Mutating a nanobody against a myxococcal TfoX domain

The surface covered by this nanobody combined an exposed phenylalanine, a tryptophan-bearing loop with charged neighbours, the N-terminus and the start of a lysine-rich tail. It belonged to a TfoX N-terminal domain-containing protein from Myxococcia. All structures and binding outcomes here were computed, and none came from an assay.

Target sequence: MERPSPETVAYYESALPDDPRSKPGQMFGHPCAYVNGNMFFGTFAQTVVARVGTERADELAAQDLRVFVPMSGRVWKEYVQVDRDEVPVERLRVLALEALEHTASLPPKAKKKAATKKAATKKAATKKAATKR

Starting nanobody: DVQLVESGGGLVQPGGSLRLSCAASGDLSSVLGMGWYRQAPGKQRELVATIFSNGGTDYADSVKGRFTISRDNAKNTVYLQMNSLRPEDTAVYYCNANLDPESDLPNQYWGQGTLVTVSS

Co-folded model of the target and the binder:
Amino acid sequence: MERPSPETVAYYESALPDDPRSKPGQMFGHPCAYVNGNMFFGTFAQTVVARVGTERADELAAQDLRVFVPMSGRVWKEYVQVDRDEVPVERLRVLALEALEHTASLPPKAKKKAATKKAATKKAATKKAATKR
Amino acid sequence: DVQLVESGGGLVQPGGSLRLSCAASGDLSSVLGMGWYRQAPGKQRELVATIFSNGGTDYADSVKGRFTISRDNAKNTVYLQMNSLRPEDTAVYYCNANLDPESDLPNQYWGQGTLVTVSS
């Protein structure tokens, strides 16, 4: 999978919602955005993907976008894939807002980030409390 | 659920080699790819290498030509062969798995990390 070009990243970033629910992240080291732990908008190679739900993704794919098929060969039924050269940034902004609202309605997912900090903190705390227990 | 267990870290002299292993277990049906990140003290965690379910790979520029990621599908194990090690490679190395965002499982899983120290 190729890395997104600077142009693709700029296109993606220009459409990111200015909304406190939108959290930056990455998938395979490539920029994407999460709401409540669910990815709603991201980069994939030289394209942008948006999670709009299965029914809406089918509607858009029947018109002028395409359902997202990642490298694993699985169809991500709720996602559409957007080509930078085919979709103006204003339309991408509308799509990103739609994706944010759809994905915000989904059940939250847990994150697994704290283990590294807890392990390091626990090790330091144990060292500082060497007279304990 | 998915579990990732790293091994193979240690102390090595500059120019030396190490091989890291990450054994994956649990429900792997939703895994799209696995990779290695590293975090040096006081630095942000950075991507080192990725191997995708289709066999494709990607590397950070800083390790290209020195590190090789590979996978043994029968053992569900991903390896990072690290050659020509430099002091700047000193870090805790974390195995990572990225899952299908439409599954019921978390988007990513992380191992506990294995320390690599490159020093005289």

Numbering runs sequentially along each chain, not by an antibody scheme. A script chose the mutations and applied them to the best design so far, called the parent.

Trial 1 combined p.Glu102Arg and p.Leu105Phe in CDR3. Glu102 lay against target Trp76, Glu78 and Tyr79 and hydrogen-bonded to the backbone of Lys77 and Glu78, while the Leu105 backbone bonded to target Lys109. The pair ranked worse. Phe105 kept its bond, but Arg102 retained only the aromatic contacts, and binder Pro101 lost target Tyr79. Although the mutation removed a like-charge pairing with Glu78, the lost hydrogen bonds may have mattered more.

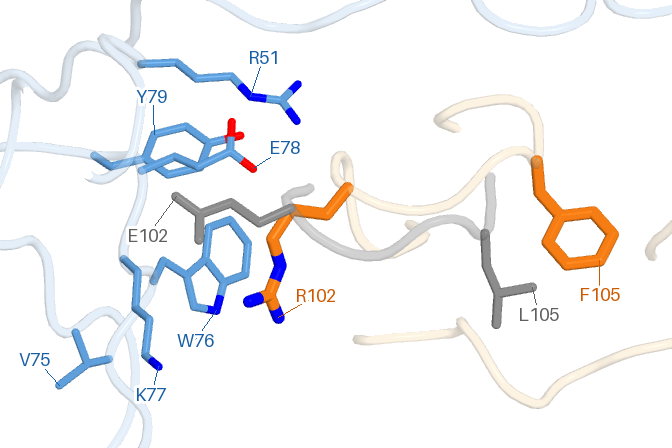
The p.Glu102Arg and p.Leu105Phe variant near target Trp76, Glu78 and Tyr79, with old side chains gray, new ones orange and target residues blue. Each close-up shows one of several predicted models, with close polar atoms joined by dashes; only those that persist from model to model count as bonds in the text.

Trial 2 made p.Phe52Val in CDR2, where the ring had touched target Met1 and Phe28. Predicted affinity increased, and the variant became the parent. Val52 kept the Phe28 contact without Met1, and binder Gln108 gained a hydrogen bond to target Gln26. A compact hydrophobic side chain probably fitted beside Phe28 more easily than a second ring.

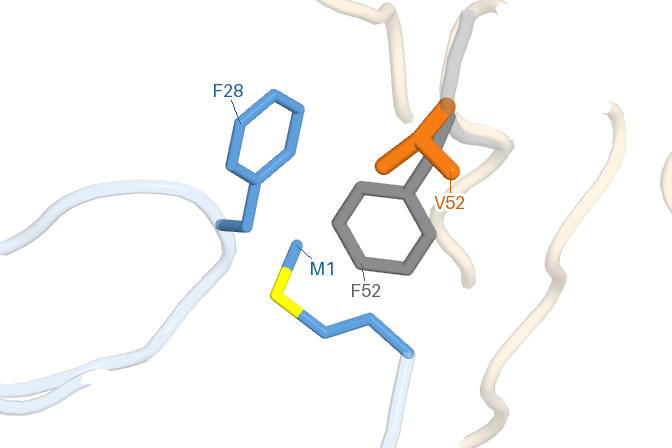
The p.Phe52Val site with target Met1 and Phe28, the old binder superimposed on the new pose.

Trial 3 paired p.Gly33Lys in CDR1 with p.Pro101Gly in CDR3. Gly33 had grazed target Phe28, while Pro101 rested on target Met39, Trp76 and Tyr79 and bonded through its backbone to Lys109. The variant came out far behind in the prediction. It had no reliable pose, so crowding by lysine and loosening of the loop by glycine remained only possibilities.

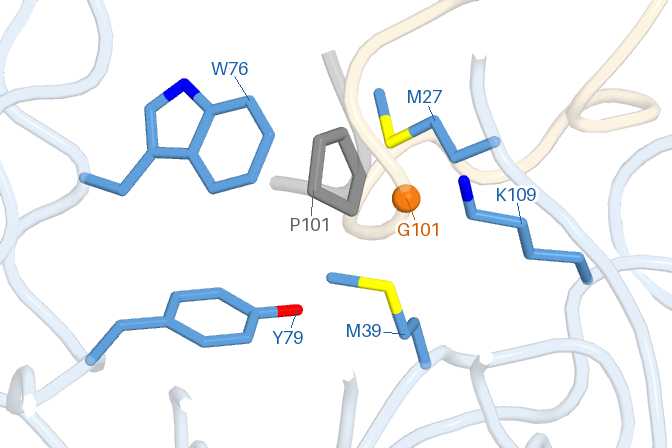
The p.Pro101Gly site near target Met39, Trp76 and Tyr79, overlaid on the parent's pose.

Trial 4 introduced p.Pro101Phe and p.Asn107Glu in CDR3. Pro101 sat on the same aromatic patch, and Asn107 touched target Tyr34 and hydrogen-bonded to Lys109 and the Gly37 backbone. Predicted affinity decreased sharply. The complex could not be modelled with confidence, leaving the cause unresolved, although a glutamate near Lys109 might have looked attractive on charge alone.

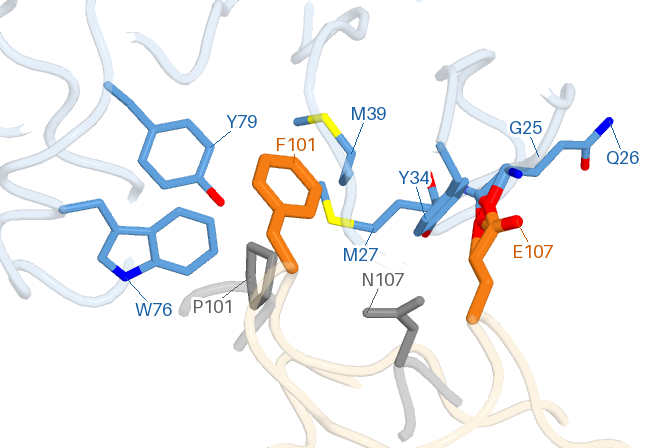
Mutations p.Pro101Phe and p.Asn107Glu with target Tyr34, Met39, Trp76 and Tyr79.

Trial 5 tested p.Thr57Asp in CDR2 with p.Asn98Lys in CDR3. Thr57 had only brushed target Met1, whereas Asn98 lay against target Met27 and Phe28. The combination was predicted to be strongly deleterious. No dependable pose emerged. A long cationic side chain may have suited position 98 poorly, but its effect could not be separated from that of Asp57.

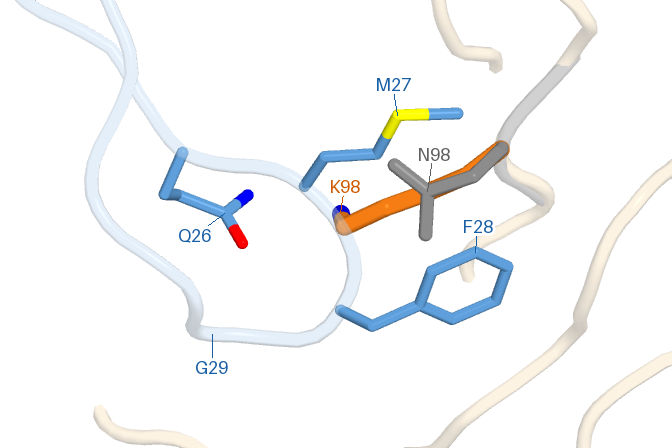
The p.Asn98Lys site beside target Met27 and Phe28, placed on the parent's pose.

Trial 6 combined p.Met34Ile in CDR1 with p.Asn98Glu. Met34 had marginal contact with target Phe28, and Asn98 met both Met27 and Phe28. This variant ranked better, and both mutations were carried forward. Ile34 made no stable target contact, while Glu98 kept the packing and added a hydrogen bond to the Phe28 backbone. The pose shifted, and target Arg74 gained a salt bridge with binder Asp100 and a bond to the Ser29 backbone. Binder Tyr37 and Gln108 lost bonds to target Gln26, and binder Asn107 left target Tyr34. Better anchoring at Phe28 and Arg74 plausibly outweighed those losses, though neither mutation was tested alone.

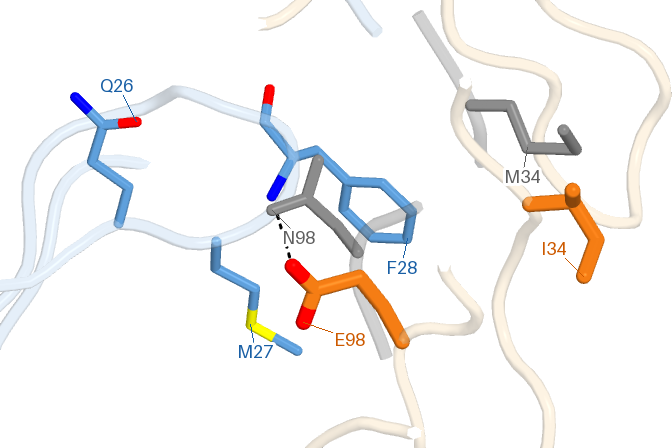
Mutations p.Asn98Glu and p.Met34Ile with target Gln26, Met27 and Phe28.

Trial 7 made p.Ser30Gln in CDR1 and p.Pro101Met. Ser30 had skimmed target Arg74, and Pro101 contacted target Trp76, Tyr79 and Lys109. The result ranked far worse. Gln30 stayed peripheral. Met101 touched target Met27 and Trp76, lost Tyr79, and made its backbone bond to Arg51 instead of Lys109. A long, flexible side chain probably could not hold the turn as proline had.

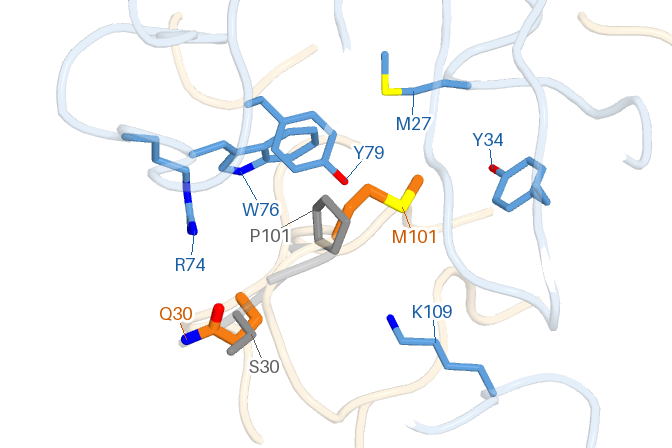
Mutations p.Pro101Met and p.Ser30Gln among target Met27, Arg74, Trp76 and Tyr79.

Trial 8 changed CDR2 with p.Ser53Tyr and p.Asp58Ile. Ser53 had lightly touched target Met71 and Arg74, and Asp58 formed a salt bridge with target Arg3. A large decrease in predicted affinity followed. Tyr53 packed and hydrogen-bonded at Met71 and Arg74, and Ile58 lay against target Met1 and Arg3. However, the salt bridge was gone, as were the backbone bonds from binder Tyr59 to Arg3 and binder Val31 to Arg74. The added packing apparently did not repay the lost polar contacts.

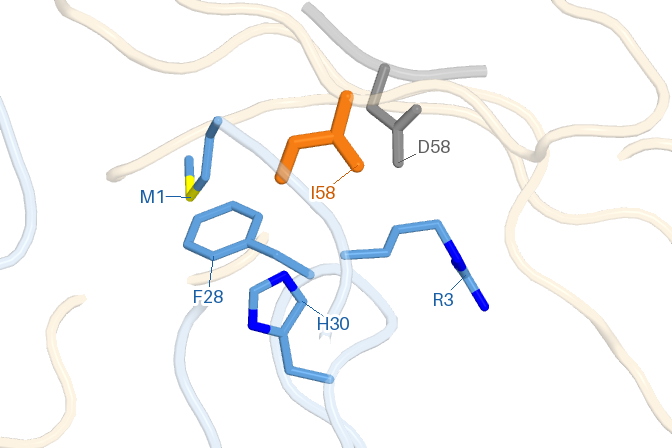
The p.Asp58Ile site with target Met1, Arg3, Phe28 and His30.

Trial 9 paired p.Ser53Lys with p.Glu102Val. Ser53 sat at the fringe of target Met71 and Arg74, while Glu102 held the backbone of target Lys77 and Glu78. The prediction put this variant far behind the parent. Lys53 found no steady partner, Val102 hardly reached the target, and the pose moved, costing CDR1 its backbone bonds to Arg74. Valine's short, nonpolar side chain could not replace the glutamate's bonds, and lysine near Arg74 may have added repulsion.

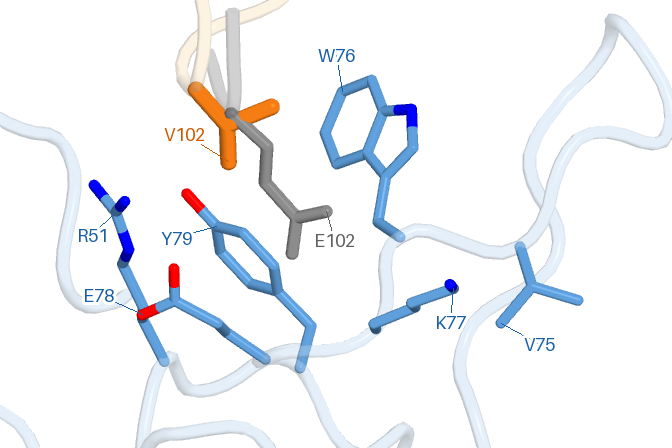
The p.Glu102Val site with target Arg51, Lys77, Glu78 and Tyr79.

Trial 10 introduced p.Asn54Trp in CDR2 and p.Glu98Phe. Asn54 had grazed target Met71, and Glu98 packed against target Met27 and Phe28 while bonding to the latter's backbone. Together they were predicted to be highly deleterious. In a shifted pose, Trp54 reached target Ser72, Phe98 kept the packing without the hydrogen bond, and binder Val31 lost its bond to target Arg74. The bulky rings may have displaced the binder.

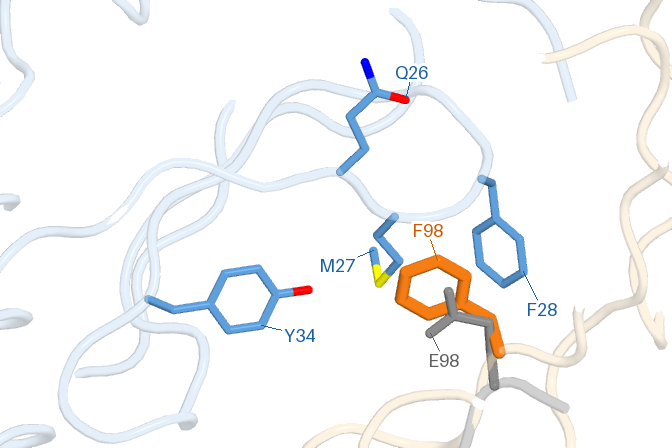
The p.Glu98Phe site beside target Met27, Phe28 and Tyr34.

Trial 11 tested p.Glu102Tyr with p.Asn107Leu. Glu102 had bonded to the target backbone at Lys77 and Glu78, and Asn107 to target Gly37 and Lys109 while resting against Lys109 and Lys111. The variant ranked much worse. It yielded no trustworthy pose, perhaps because both mutations removed side chains that anchored CDR3 to the target's main chain.

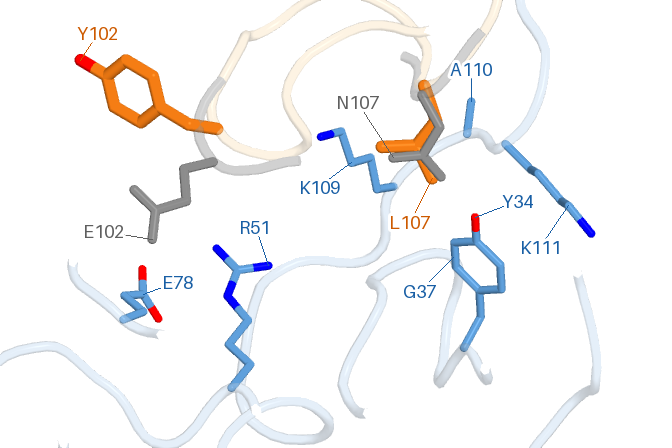
Mutations p.Glu102Tyr and p.Asn107Leu near target Gly37, Glu78 and Lys109, overlaid on the parent's pose.

Trial 12 combined the reversion p.Ile34Met with p.Asn54Asp. Ile34 had no persistent target contact, and Asn54 only brushed target Met71. The pair was predicted to be roughly neutral, so the parent stayed. Met34 just reached target Phe28, and Asp54 remained at the edge of Met71. Unless their effects cancelled, this suggested that Glu98 had mattered more than Ile34 in trial 6.

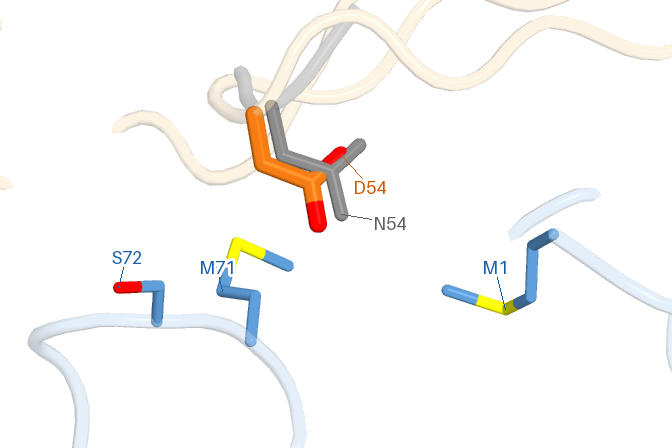
The p.Asn54Asp site with target Met1, Met71 and Ser72.

Trial 13 made p.Pro106Phe in CDR3, at a residue that scarcely touched target Lys109 and Ala110. Predicted affinity decreased greatly. The variant could not be placed with confidence. Since so little direct contact was at stake, proline may have shaped the loop for its neighbours, or phenylalanine may have lacked room.

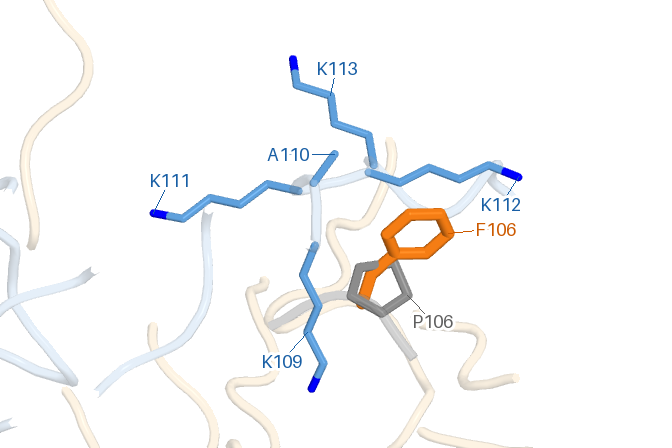
The p.Pro106Phe site alongside target Lys109 through Lys113.

Trial 14 paired p.Leu32Ile in CDR1 with p.Glu102Met. Leu32 had nestled among target Phe28, Met71, Arg74 and Trp76, and Glu102 both packed against and bonded to the Trp76 loop. The variant came out behind in the prediction. Both new residues kept their packing partners, and binder Trp110 reached target Lys112 in a shifted pose, but the bonds to the target's Lys77 and Glu78 backbone disappeared. As with arginine, packing alone seemed insufficient at position 102, although Ile32 may have contributed.

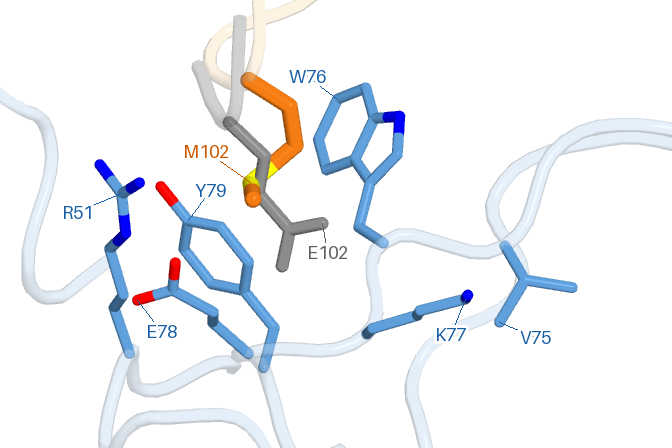
The p.Glu102Met site with target Trp76, Lys77, Glu78 and Tyr79.

Trial 15 introduced p.Asn54Asp and p.Thr57Tyr. Asn54 had slight contact with target Met71, and Thr57 had no steady partner. The pair was predicted to be beneficial and became the new parent. Asp54 settled against Met71, and the Tyr57 backbone hydrogen-bonded to that of target Met1. Because Asp54 had also appeared in the neutral trial 12, Tyr57 or the combination was the likelier cause, perhaps by positioning the CDR2 main chain against the target's N-terminus.

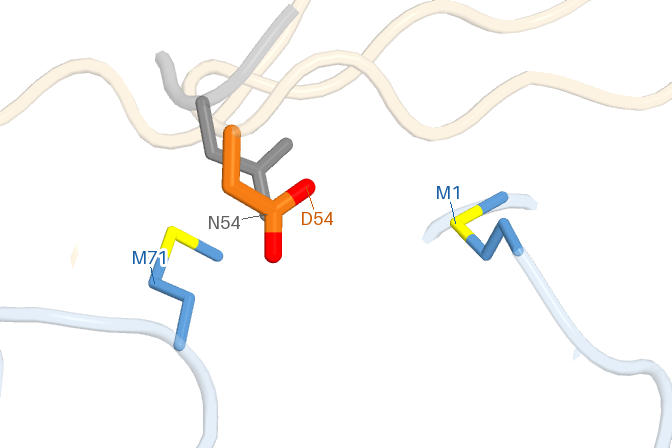
The p.Asn54Asp site with target Met1 and Met71.

Trial 16 tested p.Tyr57Phe and p.Pro101Ile. Tyr57 had made the main-chain bond to target Met1, and Pro101 lay on target Trp76 and Tyr79 while bonding to Lys109. This design ranked far below the parent. No reliable pose was available to explain why, but the earlier variants at position 101 cast more suspicion on the branched isoleucine than on the missing hydroxyl.

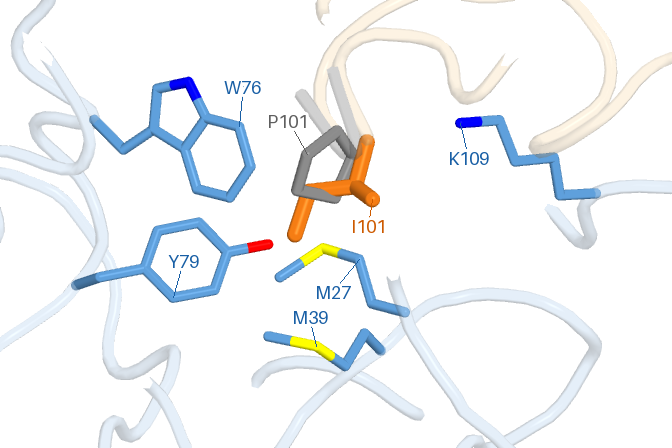
The p.Pro101Ile site among target Met39, Trp76, Tyr79 and Lys109.

Trial 17 made p.Pro101Ala alone, at the same contact with target Trp76, Tyr79 and Lys109. Predicted affinity decreased. Ala101 preserved all those interactions, and binder Val52 gained target Met71, so the contacts did not explain the loss. Proline's ring probably supplied rigidity or a closer fit. Alanine fared less badly than glycine or the larger replacements, though each of those had carried a second mutation.

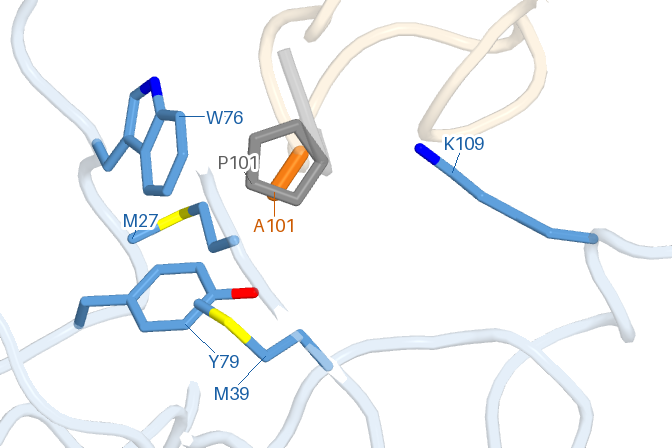
The p.Pro101Ala site with target Trp76, Tyr79 and Lys109.

Trial 18 combined p.Ser103Ala and p.Leu105Phe in CDR3, where both old residues bonded through their backbones to target Lys109. The pair was predicted to be deleterious. Those bonds survived, leaving no clear explanation in the contacts. The side chains may have influenced the loop's preferred shape.

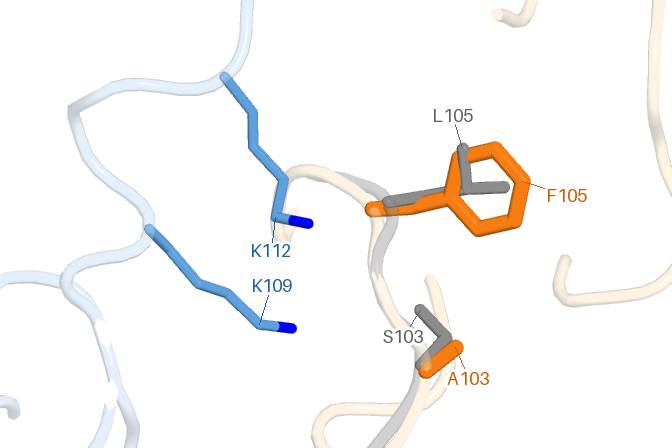
Mutations p.Leu105Phe and p.Ser103Ala near target Lys109 and Lys112.

The best design overall came from trial 15. It carried p.Met34Ile, p.Phe52Val, p.Asn54Asp, p.Thr57Tyr and p.Asn98Glu, ranked far better than the start, and had a confidently predicted interface.

Final nanobody: DVQLVESGGGLVQPGGSLRLSCAASGDLSSVLGIGWYRQAPGKQRELVATIVSDGGYDYADSVKGRFTISRDNAKNTVYLQMNSLRPEDTAVYYCNAELDPESDLPNQYWGQGTLVTVSS

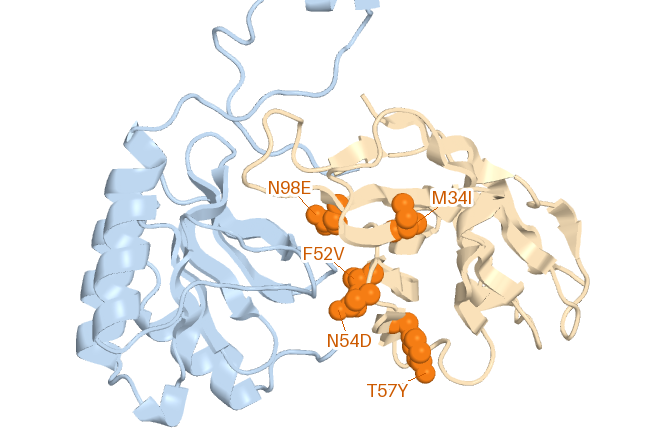
The whole final complex, with the target pale blue, the binder pale orange and side chains that differ from the start as orange spheres.

The predictions favored a binder that surrounded target Phe28 with modestly sized side chains, namely Leu32, Thr50 and Val52, with valine preferred over phenylalanine at 52. Glu98 added a hydrogen bond to the Phe28 backbone. Around this centre, acidic residues met the target's arginines: binder Asp100 paired with Arg74, and binder Asp58 and Asp61 with Arg3. Main-chain bonds tied binder Ser29 and Val31 to Arg74, and binder Tyr57 and Tyr59 to the target's N-terminus.

In CDR3, the predictions favored proline at 101 against target Trp76 and Tyr79, proline at 106, and a loop shape that presented its backbone to target Lys109. They also favored keeping Glu102 and Asn107, polar side chains able to bond to the target's main chain, even with target Glu78 close to Glu102. The changes to avoid were replacing either proline and, on the evidence of paired mutations, trading the polar anchors at 58, 98, 102 or 107 for hydrophobic side chains, or placing a positive charge at 98 or 102.